# Designing a minibinder for ribonuclease VapC

The target is the bacterial ribonuclease VapC: MRFLLDTNVVSHIGKPGADRNLRRWLTSVDEEQIRISVITVRELWYGSEKARVDRHAAANLIEARVSAILNAYKDRVLGIDDRVAVAWAGMLARSNKHVDDTGLAATAAVHGLVVVTRNTDHLRGRGVALLDPFRSPAAQTAPAI

The starting minibinder is: HDDDDESEEYREELRKEIKVLEEYIKRLEDELMELVKDYEKIKANSGDPGSEQILRSLKFLMKIDAEQIEAFRQKIGKIEKKLKQ

Here is the predicted structure of the unmutated complex.
Amino acid sequence: MRFLLDTNVVSHIGKPGADRNLRRWLTSVDEEQIRISVITVRELWYGSEKARVDRHAAANLIEARVSAILNAYKDRVLGIDDRVAVAWAGMLARSNKHVDDTGLAATAAVHGLVVVTRNTDHLRGRGVALLDPFRSPAAQTAPAI
Amino acid sequence: HDDDDESEEYREELRKEIKVLEEYIKRLEDELMELVKDYEKIKANSGDPGSEQILRSLKFLMKIDAEQIEAFRQKIGKIEKKLKQ
């Protein structure tokens, strides 16, 4: 395993007209090295459930899309064990901003993964490697101490 | 008749939902066709280990598109049953 995708990146995979840089990056890496967090699973299903509760016209589209994407990644989901929970708590104690993104950073720190995200500013200073797959070439930011 | 008007409004909402799903399927089918073209081009011109990784990654992306298309078709089938009631 080498890469942990954030929720935004996962939501863009398989979209019609997906970003060309994202598609290039996805084909440049070994797809077996890609992981997602259970936090992303929750966030995607939350978006689907919220669309249903709000009676959004696209609720059926969103549900079908979330179901298909998560089925494709079903064997590549990383949970939150006690190691991740401890790392997450430590990071939140320093700064409690972006709670869910910090959970991704904690997961990446425990497993030695690069967080793949468009929003590198949200995770700057969490001590994990970051990569923006929407840039050409894809930019990797070294962990900040 | 008011009941007929409300039933037709409900049916028209269902037809709009089908059209949204069908439009999304067409866009995914176009993307899937592009991925297949890229796959076949690389497969025809390469046999090295680096190409095998790219081919696996393309197949994975094609799988995601195909699974979405199937899920949307199943949703359309359910909506079409409602229109027949």

All structures and outcomes here are computational predictions, untested by experiment.

## 1. What happens when the binder takes L21G/L35I/I79V?

Computed binding stays about level, so the starting design remains the template, the best design so far on which each variant is built. In the binder's first helix, glycine at 21 gives up leucine's contact with target L61, and isoleucine at 35 only grazes target R23. Position 79, in the second helix, makes no lasting contact either way. The lost packing seems dispensable here.

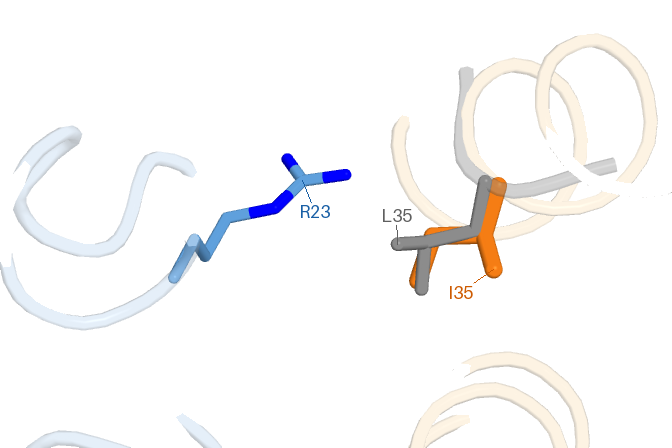
L35I beside target R23, with the old side chain gray, the new one orange and target residues blue. Dashes in these pictures mark polar contacts in a single prediction; the description keeps to bonds found in a majority of the models.

## 2. How does R27L/S57A/F60Y fare?

Computed binding goes down sharply, and the template stays. Binder R27 lies against target P16, while second-helix S57 hydrogen-bonds to the backbone of target V29 and F60 nestles among target E31, A72, Y73 and R76. Alanine cannot make serine's side-chain bond, and tyrosine adds a hydroxyl that may not fit. The variant has no reliable pose to show which mutation matters.

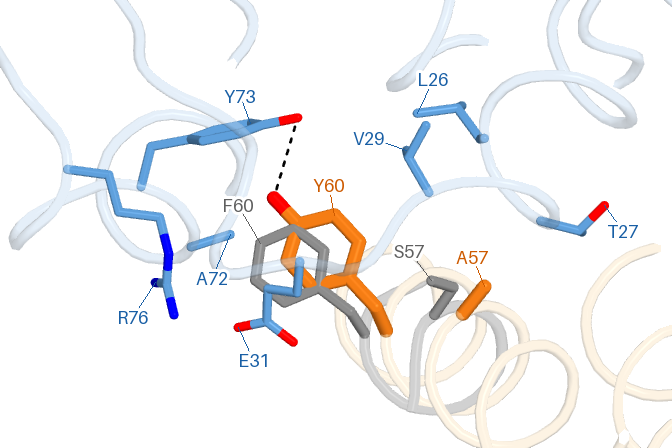
F60Y and S57A with target T27, V29, E31, A72, Y73 and R76.

## 3. What does L28Y do?

Predicted binding hardly moves, and leucine is kept. Tyrosine preserves this first-helix position's contact with target P16 and adds a hydrogen bond to the backbone of target G14. Other bonds form nearby, but binder Y24 and Q68 lose theirs to target R65, so gains and losses may cancel.

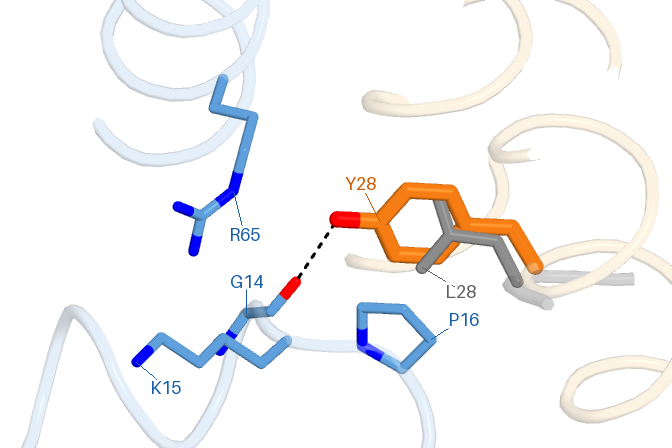
L28Y with target G14, K15, P16 and R65.

## 4. How does the interface respond to R27M?

The modelled interface holds steady, and the template is unchanged. Methionine rests on target P16 just as the binder's arginine does, which suggests that the contact relies on the side chain's nonpolar length rather than its charge.

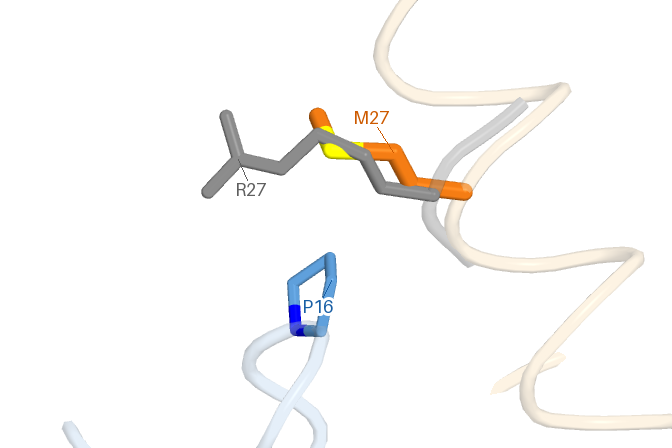
R27M next to target P16.

## 5. What comes of L21V/S57H/K75N?

This variant is predicted to impair binding and is dropped. Its placement is uncertain, so only the old contacts offer clues. Binder L21 touches target L61, S57 sits close against target T27 and V29, and K75 forms a salt bridge with target E63. Histidine may crowd the serine's site, while the short, neutral asparagine cannot replace the salt bridge.

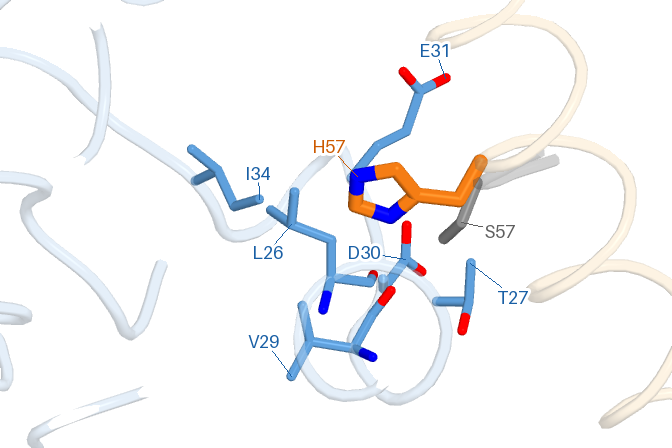
S57H with target L26, T27, V29, D30 and E31.

## 6. What is the effect of E67K/Q68F/K75H?

Computed binding goes down, leaving the template in place. All three positions make polar contacts from the second helix: binder E67 with target N71, Q68 with target R65 and the G14 backbone, and K75 with target E63. Phenylalanine cannot reproduce glutamine's hydrogen bonds, which is one plausible cause, though the model settles on no clear arrangement.

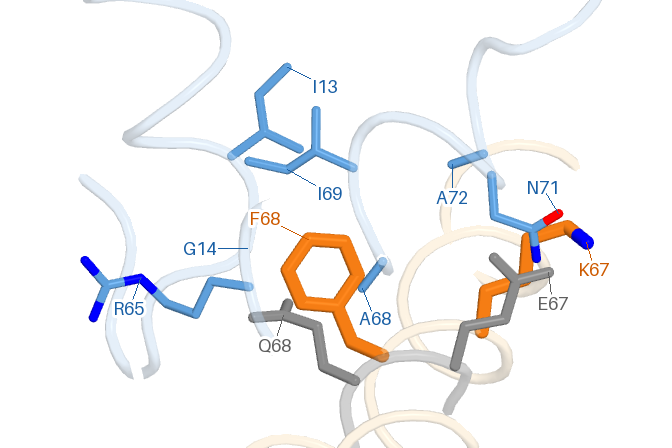
Q68F and E67K with target G14, R65, A68 and N71.

## 7. What changes with E31D?

Computed binding goes up, and this variant becomes the template. The first-helix glutamate only skims the target's G14–A18 stretch and R23. Aspartate, one carbon shorter, lies against target P16, hydrogen-bonds to the G17 backbone and forms a salt bridge with R23. The shorter side chain appears to hold the same charge in a more useful place.

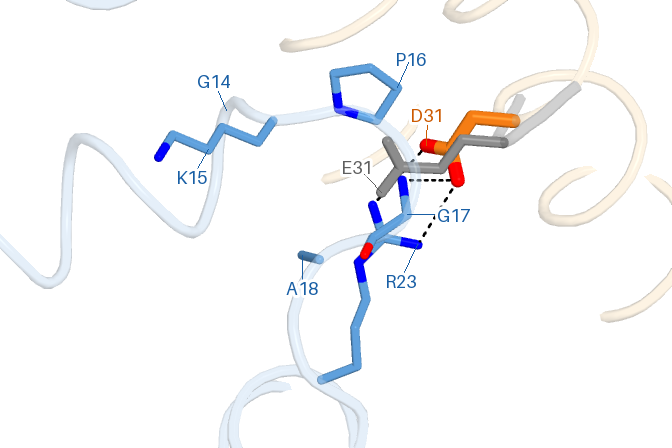
E31D with target P16, G17, R23 and their neighbors.

## 8. Where does Y24F/I54T/E67H/A71L lead?

The modelled interface improves, and all four mutations are carried forward. Binder F24 keeps tyrosine's packing against target P16 and L61 but lets go of R65. In the second helix, T54 hydrogen-bonds to the backbone of target T27, which isoleucine only brushed. Binder H67 trades a hydrogen bond to target N71 for packing, and L71 extends alanine's contact with target A64 to A68 as well.

Leucine suits the exposed methyl groups of those alanines, and threonine offers a partner to the backbone, but no single mutation can be credited.

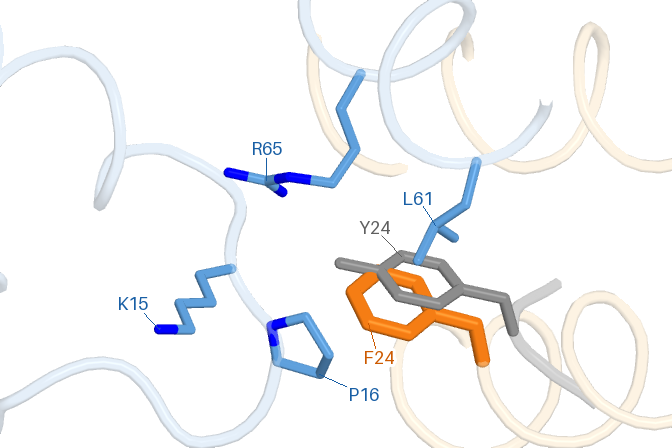
Y24F with target K15, P16, L61 and R65.

## 9. What follows from R27W/R56N/D65L/Q68Y?

Computed binding goes down steeply, and the variant is set aside without a dependable pose. In the template, binder R27 touches target P16, while R56 and D65 are at the fringe of the interface. Binder Q68 bonds to target G14 and R65, and this is another setback involving an aromatic ring there. A compact polar group may fit better, although the other mutations could contribute.

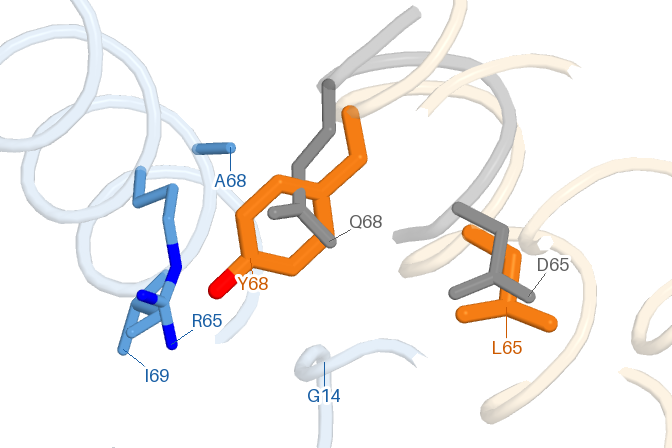
Q68Y and D65L with target G14, R65, A68 and I69.

## 10. How does the binder do with E17A/I64V/L71E?

The modelled interface deteriorates badly, so the template stands. Alanine at binder 17 loses the hydrogen bond to target N60. Valine at 64 scarcely reaches target A72, where isoleucine packs. Glutamate at 71 keeps target A68 but loses A64, and brings a charge to a nonpolar patch. Any of these losses could contribute.

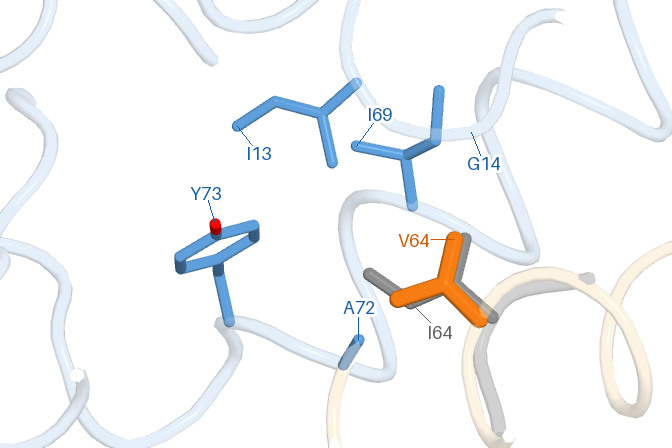
I64V with target I13, G14, I69, A72 and Y73.

## 11. What does F60N do?

This mutation is predicted to impair binding and is not kept. The binder's phenylalanine fills the space among target E31, A72, Y73 and R76, whereas asparagine only grazes the first three. Binder L21 and L61 also lose packing, and Q68 loses its bond to target R65. The large nonpolar ring probably helps seat the whole binder.

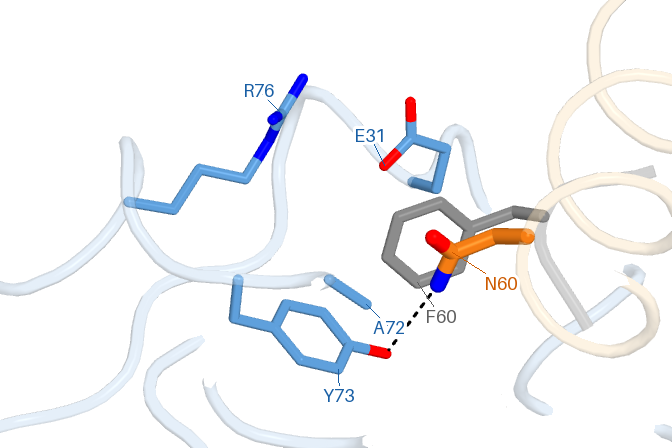
F60N with target E31, A72, Y73 and R76.

## 12. What is the outcome of R27N/S57D/L61M/D65S?

Computed binding goes down a long way, and the template is retained. No trustworthy pose emerges. Binder R27 and L61 normally lean on target P16 and L26, while D65 is marginal. Aspartate at 57 would put a negative charge near the target's acidic D30 and E31, a possible source of repulsion, but its effect is not isolated.

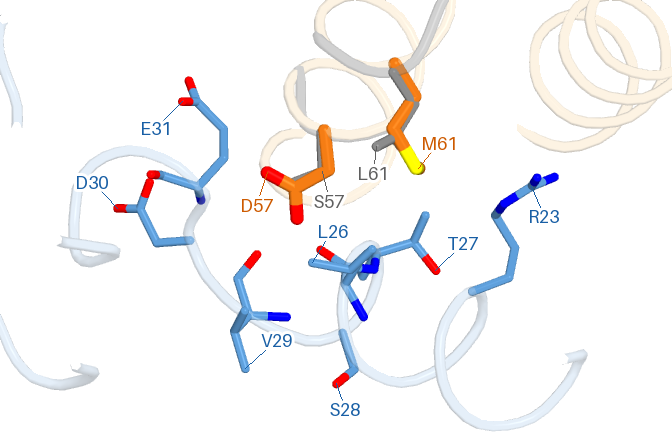
L61M and S57D near target L26, T27, V29, D30 and E31, with the variant laid onto the earlier design's pose.

## 13. Does K16E make a difference?

Predicted binding is essentially unchanged, and lysine stays. Neither side chain has a persistent target contact from this first-helix position, which probably explains why reversing the charge matters so little.

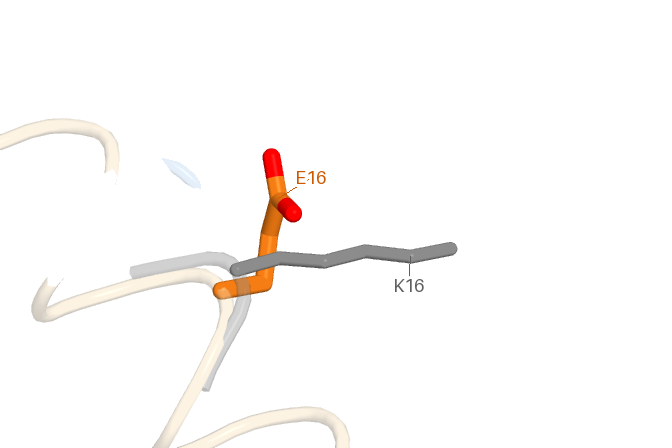
K16E, with no target residue close enough to be drawn.

## 14. How does L28M/Q53M/F60D turn out?

The modelled interface deteriorates severely, and the variant is discarded. Its position on the target is unresolved. In the template, binder L28 touches target P16, and Q53 bonds to the backbone of target S28. F60D removes the ring that seems important in variant 11 and sets an acid beside target E31, making it a likely but unproven cause.

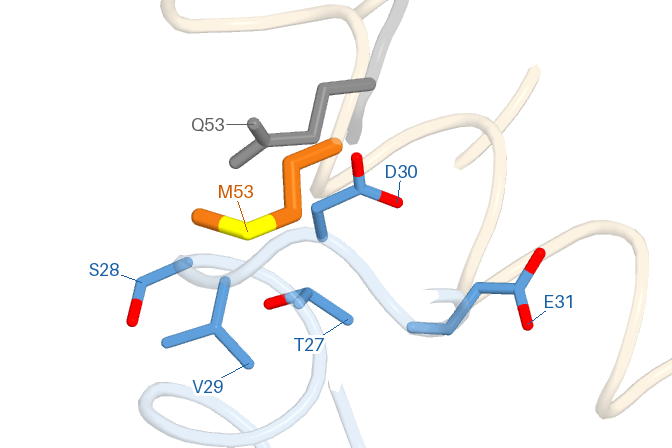
Q53M near target S28, V29 and D30, with the variant laid onto the earlier design's pose.

## 15. What happens with S57W?

Tryptophan is predicted to impair binding greatly, so serine remains. The binder's serine tucks against target T27 and E31 and bonds to the V29 backbone. The variant cannot be placed with confidence, but a bulky ring probably has no room here. Alanine, histidine and aspartate also appear in variants with poorer predictions, suggesting that both small size and the hydroxyl count.

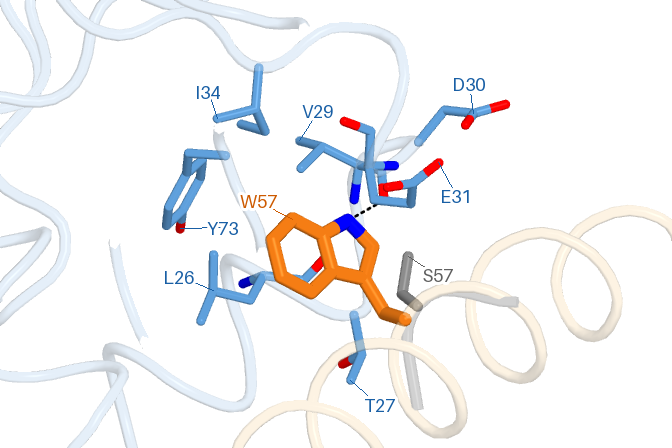
S57W with target L26, T27, V29, D30, E31 and Y73.

## 16. What does V20I/Q53I/R56K bring?

Together these mutations are predicted to improve binding, and they enter the template. Binder I20 reaches target A57, A58 and L61, where valine makes no stable contact. At 53, isoleucine gives up the bond to the target S28 backbone but still packs against V29 and D30. Binder K56 forms salt bridges with target D30 and E32, while the template's arginine only skirts this acidic patch. Added nonpolar contact and charge pairing could both explain the gain.

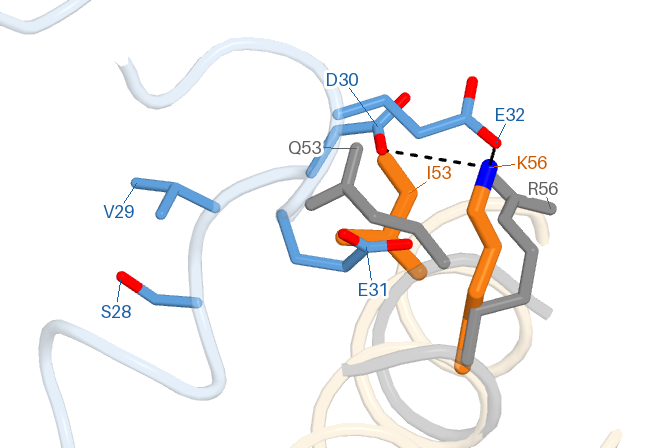
Q53I and R56K with target S28, V29, D30, E31 and E32.

## 17. What results from D2L/E17Q/V36K?

Computed binding is much the same, and the template is kept. Binder positions 2 and 36 have no regular target contact before or after. Glutamine at 17 preserves glutamate's packing on target A57 and its hydrogen bond to N60, so that bond apparently needs no charge.

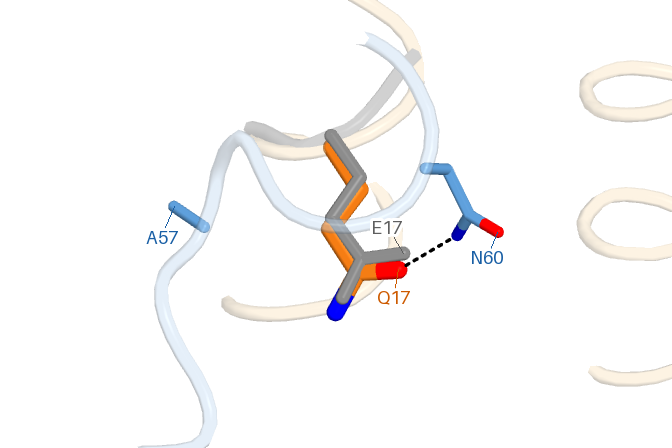
E17Q with target A57 and N60.

## What does VapC want from a binder?

The best design is variant 16, with far stronger predicted binding than the start and a confidently modelled interface. It carries V20I/Y24F/E31D/Q53I/I54T/R56K/E67H/A71L.

Its sequence is: HDDDDESEEYREELRKEIKILEEFIKRLEDDLMELVKDYEKIKANSGDPGSEITLKSLKFLMKIDAHQIELFRQKIGKIEKKLKQ

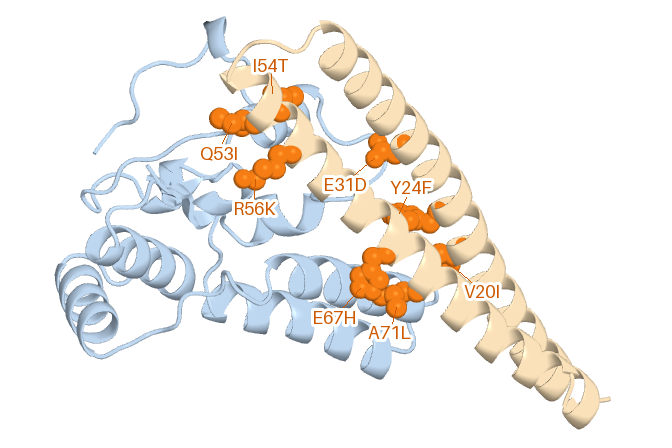
The final complex, with the target pale blue, the binder pale orange and side chains that differ from the start as orange spheres.

Along the binder's first helix, the predictions favor nonpolar side chains at 20 and 24 against target L61, and nonpolar surface at 24, 27 and 28 around target P16. They favor a short acid at 31 facing target R23, and accept either glutamate or glutamine at 17 opposite target N60.

In the second helix, the clearest preferences are serine at binder 57, beside the target V29 backbone, and phenylalanine at 60, against target A72 and Y73. Evidence from combined mutations supports threonine at 54, lysine at 56 facing target D30 and E32, and isoleucine at 64 and leucine at 71 over the target's helical alanines. It also supports keeping binder Q68 for target G14 and R65, and K75 for target E63.

The predictions argue against bulk at binder 57 and small polar residues at 60. Less certainly, they disfavor aromatic rings at 68 and added acids at 57 or 71.